# Side-chain edits in a minibinder against quinol monooxygenase YgiN

The binder covers a mostly helical surface of quinol monooxygenase YgiN from Rhodanobacteraceae, where exposed isoleucines lie among polar and charged side chains, flanked by a strand and a tryptophan.

Target sequence: MDHRPITVLAFPTVAPDWHDRFLQAFDALARHTLAEPGCLSFQLHAHATDAGRFVVHEVFADKAALDAHTAAPHTREFIDFINITGSTLSCQPWYRLDLPA

Starting minibinder, 91 residues: MSREEIIKRLRSFKPIYKEVMKDPGKKPDKGYVKELKTILKYLQKEIKEKGLENDEEVMDALTAAFRILREIFEKSSGSKNPYAWLKFFQN

Predicted starting complex, target first:
């Protein structure tokens, strides 16, 4: 089994009328996600200049941990929020490269 | 389209769900699922353009219709992965 940590970068784009409710929905998602045994990090960042753009920097212990997060009810609820509000989301998995100093 | 027509069309997803899902072994036609997506996207656009995103009855109906389409998509695709659903709806 591949036990490498997996980084996920997710990029929400949120309509202005939904910004406050998005932050509330993300807070709920993050609280449940950080309670997952395999979640190592789950952080929201706002784009420096475009108020509707965000990045979620996520780290999971391995593929099994990412799969558990993907299957979780709180993840489905957040994806439903994205679609219902007309927002968009893309995400991709990555492996961190530990380059020598 | 009037507020009442929007609600009526959103609520029509419930009898559609019952008909499409009545045979547990039959996968819904993928072309039909795409047609339902087109309808729901149109209604979502109408809701936004008419300023109805703070209307509780409209948004409850929209939420119910979205959940119905997701379940139909999941049966048609064989996937419960929420990112497969997300990609389907966004495209």
């Amino acid at each position: 089994m591949d036990h490498r940590p997996i980084t996920v970068l997710a990029f929400p784009t949120v309509a202005p009328d939904w910004h406050d409710r998005f932050l509330q929905a993300f807070d709920a998602l993050a609280r449940h996600t950080l309670a997952e045994p395999g979640c190592l990090s789950f952080q929201l960042h706002a784009h420096a200049t475009d108020a509707g753009r965000f990045v979620v920097h996520e780290v999971f212990a391995d593929k099994a941990a990412l799969d558990a997060h993907t299957a979780a009810p709180h993840t489905r609820e957040f994806i439903d929020f994205i679609n219902i509000t007309g927002s968009t989301l893309s995400c991709q998995p990555w492996y961190r490269l530990d380059l020598p100093a | 389209m009037s507020r009442e027509e929007i609600i009526k069309r959103l609520r029509s997803f419930k009898p559609i769900y019952k008909e499409v899902m009545k045979d547990p072994g039959k996968k819904p036609d993928k072309g039909y699922v795409k047609e339902l997506k087109t309808i729901l996207k149109y209604l979502q656009k109408e809701i936004k353009e008419k300023g109805l995103e703070n209307d509780e009855e409209v948004m409850d109906a929209l939420t119910a219709a979205f959940r119905i389409l997701r379940e139909i998509f999941e049966k048609s695709s064989g996937s419960k992965n929420p990112y497969a659903w997300l990609k389907f709806f966004q495209n």

All structures and binding outcomes here are computed predictions, and none comes from an assay. Each design edits the template, meaning the best binder so far, and edits carry forward only when a design replaces it.

## Serine in place of Gln44, isoleucine in place of Pro82

Gln44 hydrogen-bonds to the target backbone at Asn83 and Ile84, while Pro82 rests against target Thr70 and Ile79. The predicted effect is negative. Ser44 makes no lasting contact, and the isoleucine adds target Arg76. Lost hydrogen bonds or added bulk could be responsible.

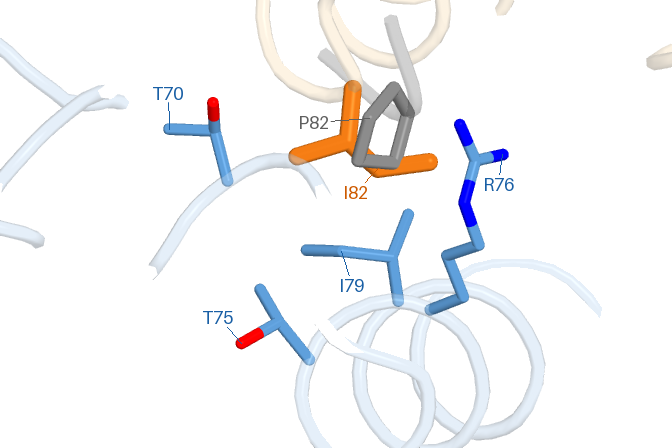
Isoleucine (orange) in place of Pro82 (gray), with target Thr70, Thr75, Arg76 and Ile79 (blue). Only one of the repeated predictions is pictured each time, with dashes for its possible hydrogen bonds; only those that persist from model to model count as bonds in the text.

## Phenylalanine in place of both Thr63 and Gln90

Thr63 contacts target Ile84, and Gln90 meets target Thr88 and hydrogen-bonds to the Leu89 backbone. The design scores far below the template. It cannot be placed reliably, so no contacts explain the loss.

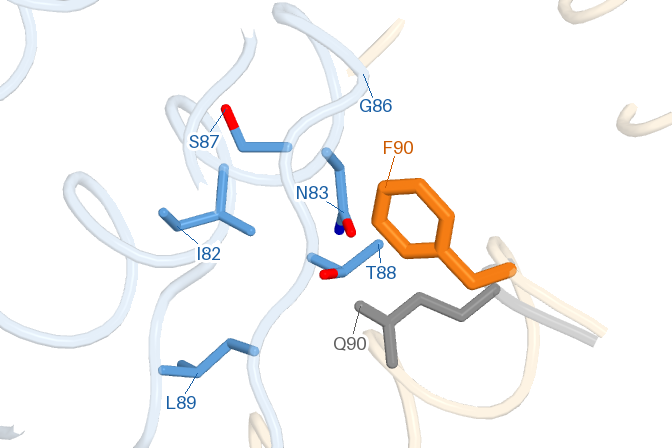
Phenylalanine in place of Gln90, with target Asn83, Thr88 and Leu89.

## Asparagine in place of Tyr83

Tyr83 lies against target Thr70, Thr75, Ile79 and Cys91. The edit is predicted to impair binding. Asparagine only grazes Cys91, and binder Gln90 loses its bond to the target backbone. A short amide probably cannot cover the ring's patch.

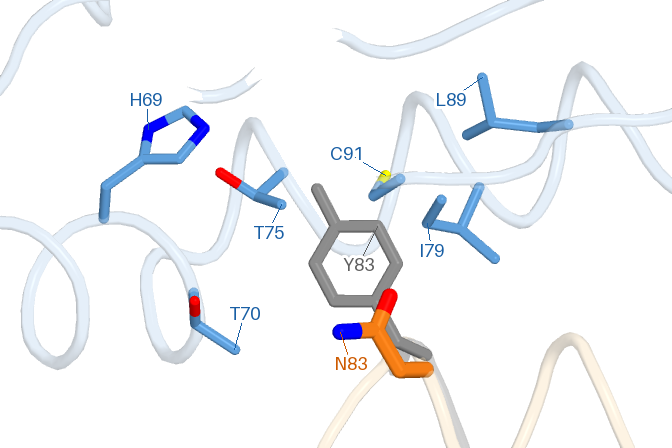
Asparagine in place of Tyr83, with target Thr70, Thr75, Ile79 and Cys91.

## Tyrosine in place of Asn54, alanine in place of Thr63

Asn54, in a loop, hydrogen-bonds to target Arg21, and Thr63 touches target Ile84. This design is a poorer predicted binder. Both replacements merely brush those partners, and either weakened contact may contribute.

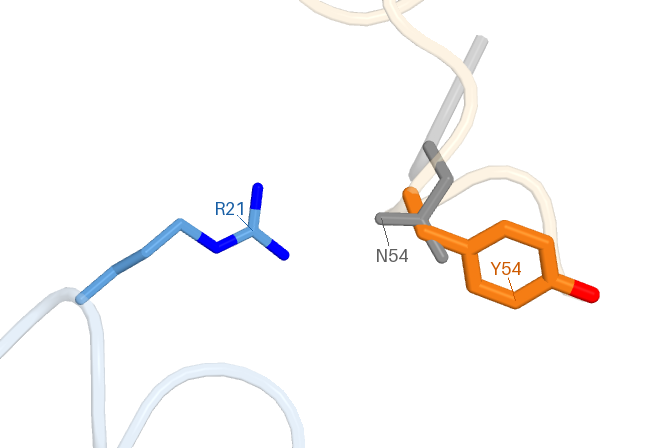
Tyrosine in place of Asn54, with target Arg21.

## Leucine in place of Gln44, methionine in place of Glu53

Gln44 bonds to the target backbone from helix 2. Glu53, in a loop, hydrogen-bonds to target Trp18 but sits near negatively charged Asp17. The design is predicted to bind better and becomes the template.

Leu44 packs against target Ile84. Met53 lies along target Asp17 and Trp18, its backbone bonding to Arg21. Elsewhere, binder Glu74, Trp85 and Gln90 gain contacts with target Arg76, Ile79 and Asn83, respectively, although binder Asn54, Thr63 and Tyr83 lose contacts. Nonpolar packing and relief of charge repulsion plausibly help, but neither edit is tested alone.

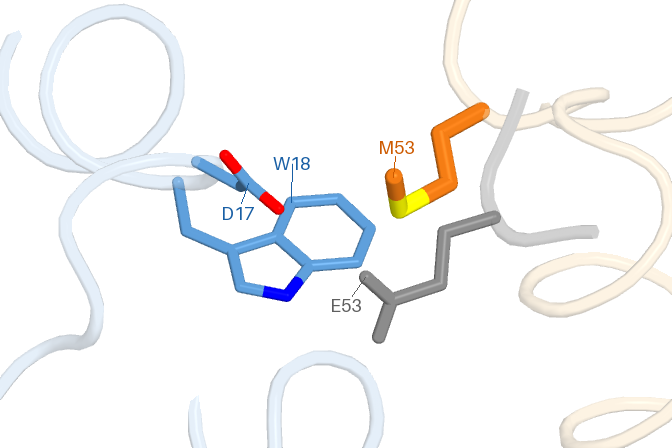
Methionine in place of Glu53, with target Asp17 and Trp18.

## Alanine in place of Leu62

Leu62, in helix 3, only skims target Ile84. The predicted effect is strongly negative, and no dependable binding arrangement emerges. So faint a contact does not explain this; leucine may instead support the binder's fold.

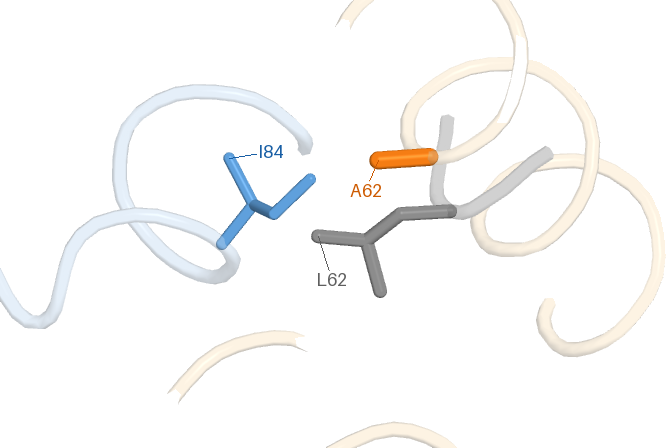
Alanine in place of Leu62, with target Ile84.

## Glutamate in place of Met53, alanine in place of Leu86

Met53 contacts target Asp17, Trp18 and Arg21, and Leu86 contacts target Ile79. The design is a far poorer predicted binder, with an uncertain position on the target. The starting design accommodates glutamate, which casts suspicion on shortening Leu86 without isolating it.

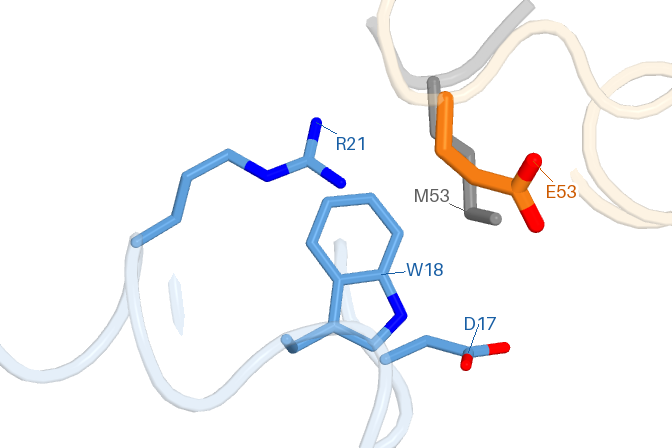
Glutamate in place of Met53, with target Asp17, Trp18 and Arg21.

## Glutamate in place of Lys14, phenylalanine in place of Trp85

Lys14 has no persistent target contact, whereas Trp85 leans on target Ile79 and hydrogen-bonds to Asp80. The pair is predicted to impair binding greatly. Glu14 also lacks a partner, and Phe85 hardly reaches target Asp80 and Asn83. The contacts point toward position 85, though the charge reversal could also matter.

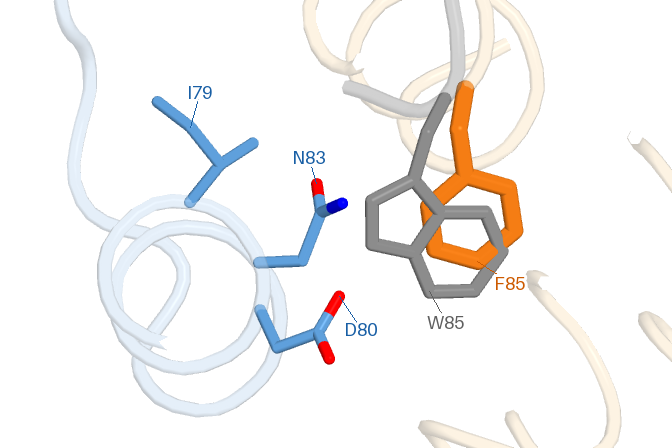
Phenylalanine in place of Trp85, with target Ile79, Asp80 and Asn83.

## Glutamine in place of Asn54, methionine in place of Arg70

Asn54 now just brushes target Arg21. Arg70 forms a salt bridge with target Asp80 and lies against like-charged Arg76. The design scores far below the template and yields no reliable complex. Methionine cannot form the bridge, a plausible but unisolated cause.

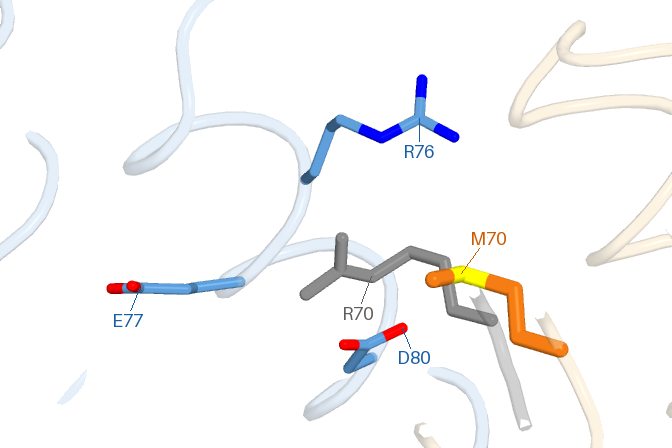
Methionine in place of Arg70, with target Arg76, Glu77 and Asp80.

## Methionine in place of Phe89

Phe89, in helix 4, covers target Asn83. The design is predicted to bind worse. Methionine keeps that contact, but binder Gln90 loses its hydrogen bond to the same asparagine. A rigid ring may organize this region better than a flexible chain.

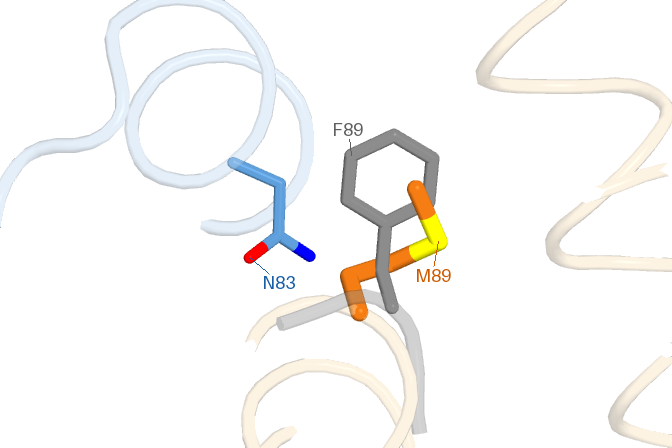
Methionine in place of Phe89, with target Asn83.

## Phenylalanine in place of Leu44, tryptophan in place of Leu62

Leu44 packs against target Ile84, which Leu62 touches lightly. Together the edits have a strongly negative predicted effect. The binder's placement is unresolved, so crowding by the larger rings is only a conjecture.

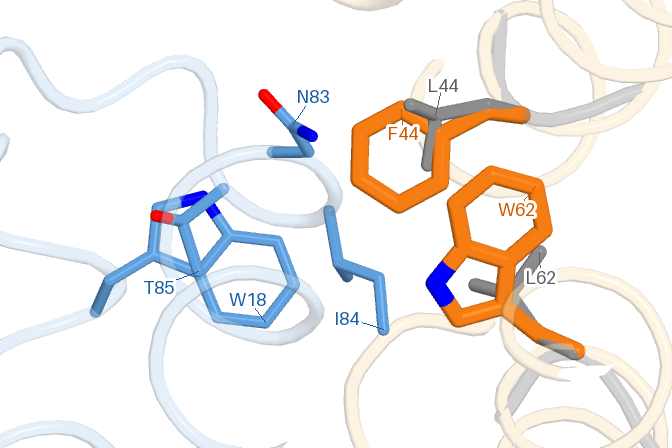
Phenylalanine in place of Leu44 and tryptophan in place of Leu62, laid onto the template's pose, with target Trp18, Asn83, Ile84 and Thr85.

## Tyrosine in place of both Phe66 and Gln90

Phe66 sits on target Asn83 and Ile84, while Gln90 hydrogen-bonds to target Asn83 and the Ser87 backbone. The design is predicted to bind far worse and gives no trustworthy interface. Burying a hydroxyl or losing the amide's bonds could each be costly.

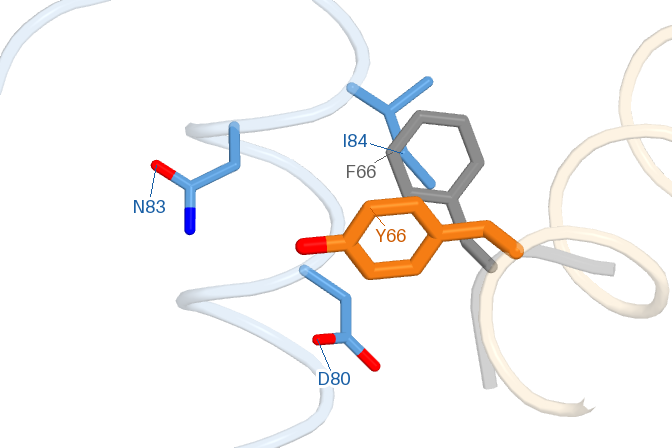
Tyrosine in place of Phe66, with target Asp80, Asn83 and Ile84.

## Phenylalanine in place of Trp85

Trp85, the partner of target Ile79 and Asp80, is now edited with Lys14 intact. The design scores far below the template, so this edit alone suffices for a large loss. Phenylalanine again only grazes target Asp80 and Asn83, probably because it lacks tryptophan's reach and hydrogen-bonding ring NH.

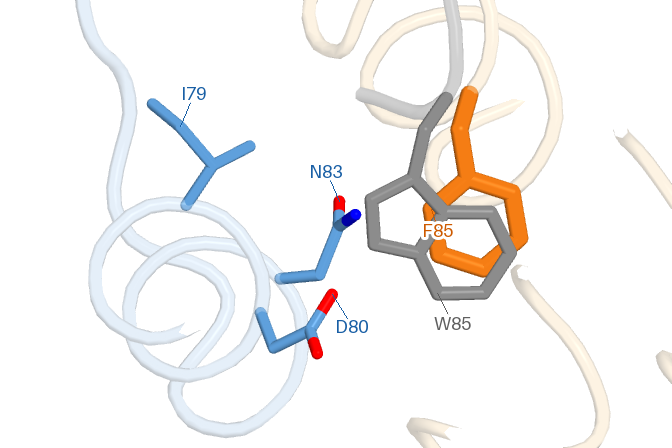
Phenylalanine in place of Trp85, with target Ile79, Asp80 and Asn83.

## Alanine in place of Pro82

Pro82 begins helix 4, against target Thr70, Arg76 and Ile79. The design is a far better predicted binder and becomes the template.

Ala82 forms a backbone-to-backbone hydrogen bond with target Thr70 and nestles against Thr70, Thr75 and Arg76. Binder Lys80 now reaches target Arg76, and binder Asn54 regains its bond to target Arg21. Unlike proline, alanine has a backbone NH to donate, and its small methyl group likely lets the chains approach closely.

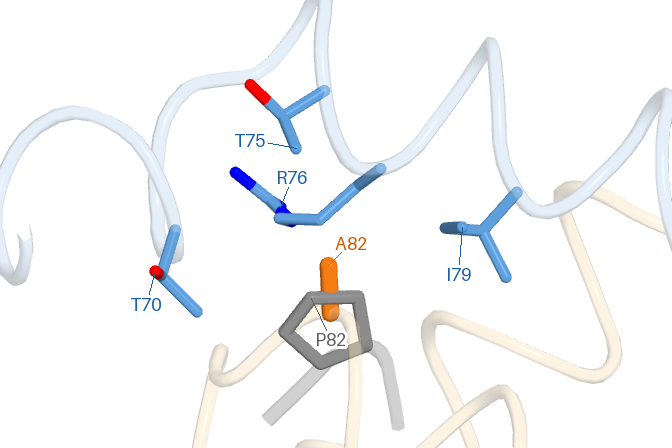
Alanine in place of Pro82, with target Thr70, Thr75, Arg76 and Ile79.

## Leucine in place of Ala82

Ala82 bonds to the backbone of target Thr70 and touches Thr75 and Arg76. The edit is predicted to impair binding severely. Leucine contacts target Thr70, Arg76 and Ile79, but the backbone bond disappears. Leucine also has an NH, so size is the likely obstacle, consistent with the earlier design carrying isoleucine here.

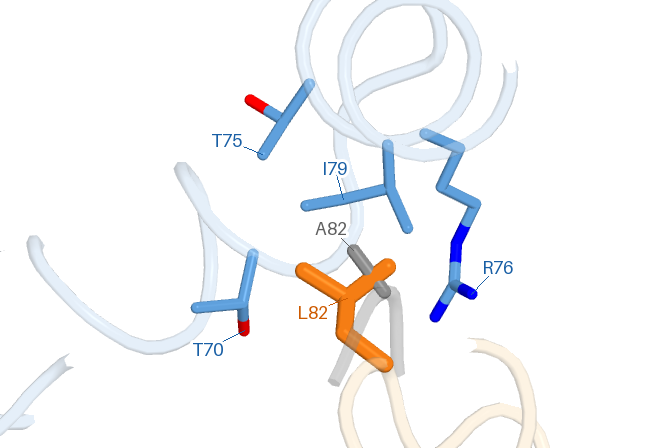
Leucine in place of Ala82, with target Thr70, Thr75, Arg76 and Ile79.

## Glutamine in place of Arg70, glutamate in place of Lys80

Both original residues lie against target Arg76 despite sharing its positive charge, and Arg70 bridges to target Asp80. The design is predicted to bind far worse. Gln70 still touches Arg76 but lacks the bridge, while Glu80 only skims target Thr70 and Ala71. The pair's lost interactions apparently outweigh any relief of repulsion.

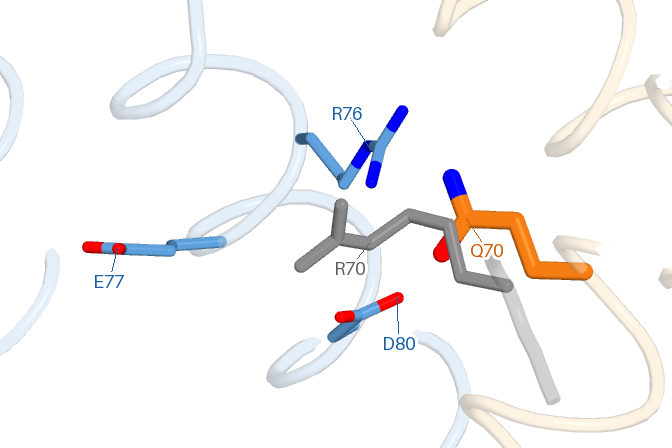
Glutamine in place of Arg70, with target Arg76, Glu77 and Asp80.

## The final design and the target's preferences

The best design carries leucine in place of Gln44, methionine in place of Glu53 and alanine in place of Pro82. It is predicted to bind far better than the starting design, with a confidently modelled interface.

Final sequence: MSREEIIKRLRSFKPIYKEVMKDPGKKPDKGYVKELKTILKYLLKEIKEKGLMNDEEVMDALTAAFRILREIFEKSSGSKNAYAWLKFFQN

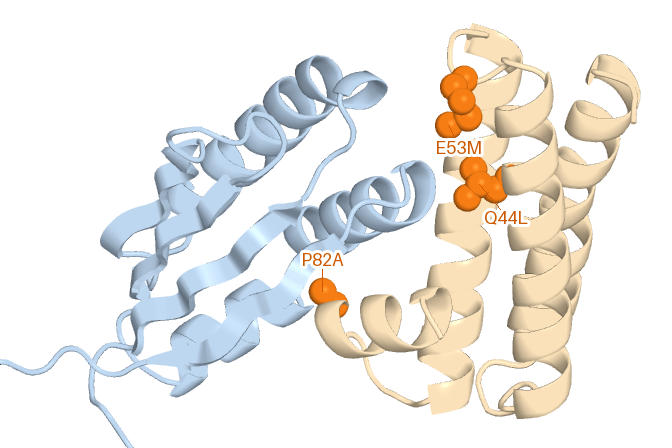
The final complex, with the target pale blue, the binder pale orange and side chains that differ from the start as orange spheres.

The predictions favor an interface carried largely by binder helix 4. Position 82 suits a small residue with a free backbone NH facing target Thr70. Single edits support tyrosine at 83 near target Cys91, tryptophan at 85 against target Ile79 and Asp80, phenylalanine at 89 over target Asn83, and, in helix 3, leucine at 62.

Paired edits give less certain support to binder Leu44 and Phe66 on target Ile84, Met53 on target Trp18, and Leu86 on target Ile79. The same holds for Arg70 as the charged partner of target Asp80 and for hydrogen-bonding amides at binder positions 54 and 90. The predictions disfavor proline or bulk at 82, trimming the aromatic side chains of helix 4, and, more tentatively, adding rings around target Ile84 or sacrificing the salt bridge to target Asp80.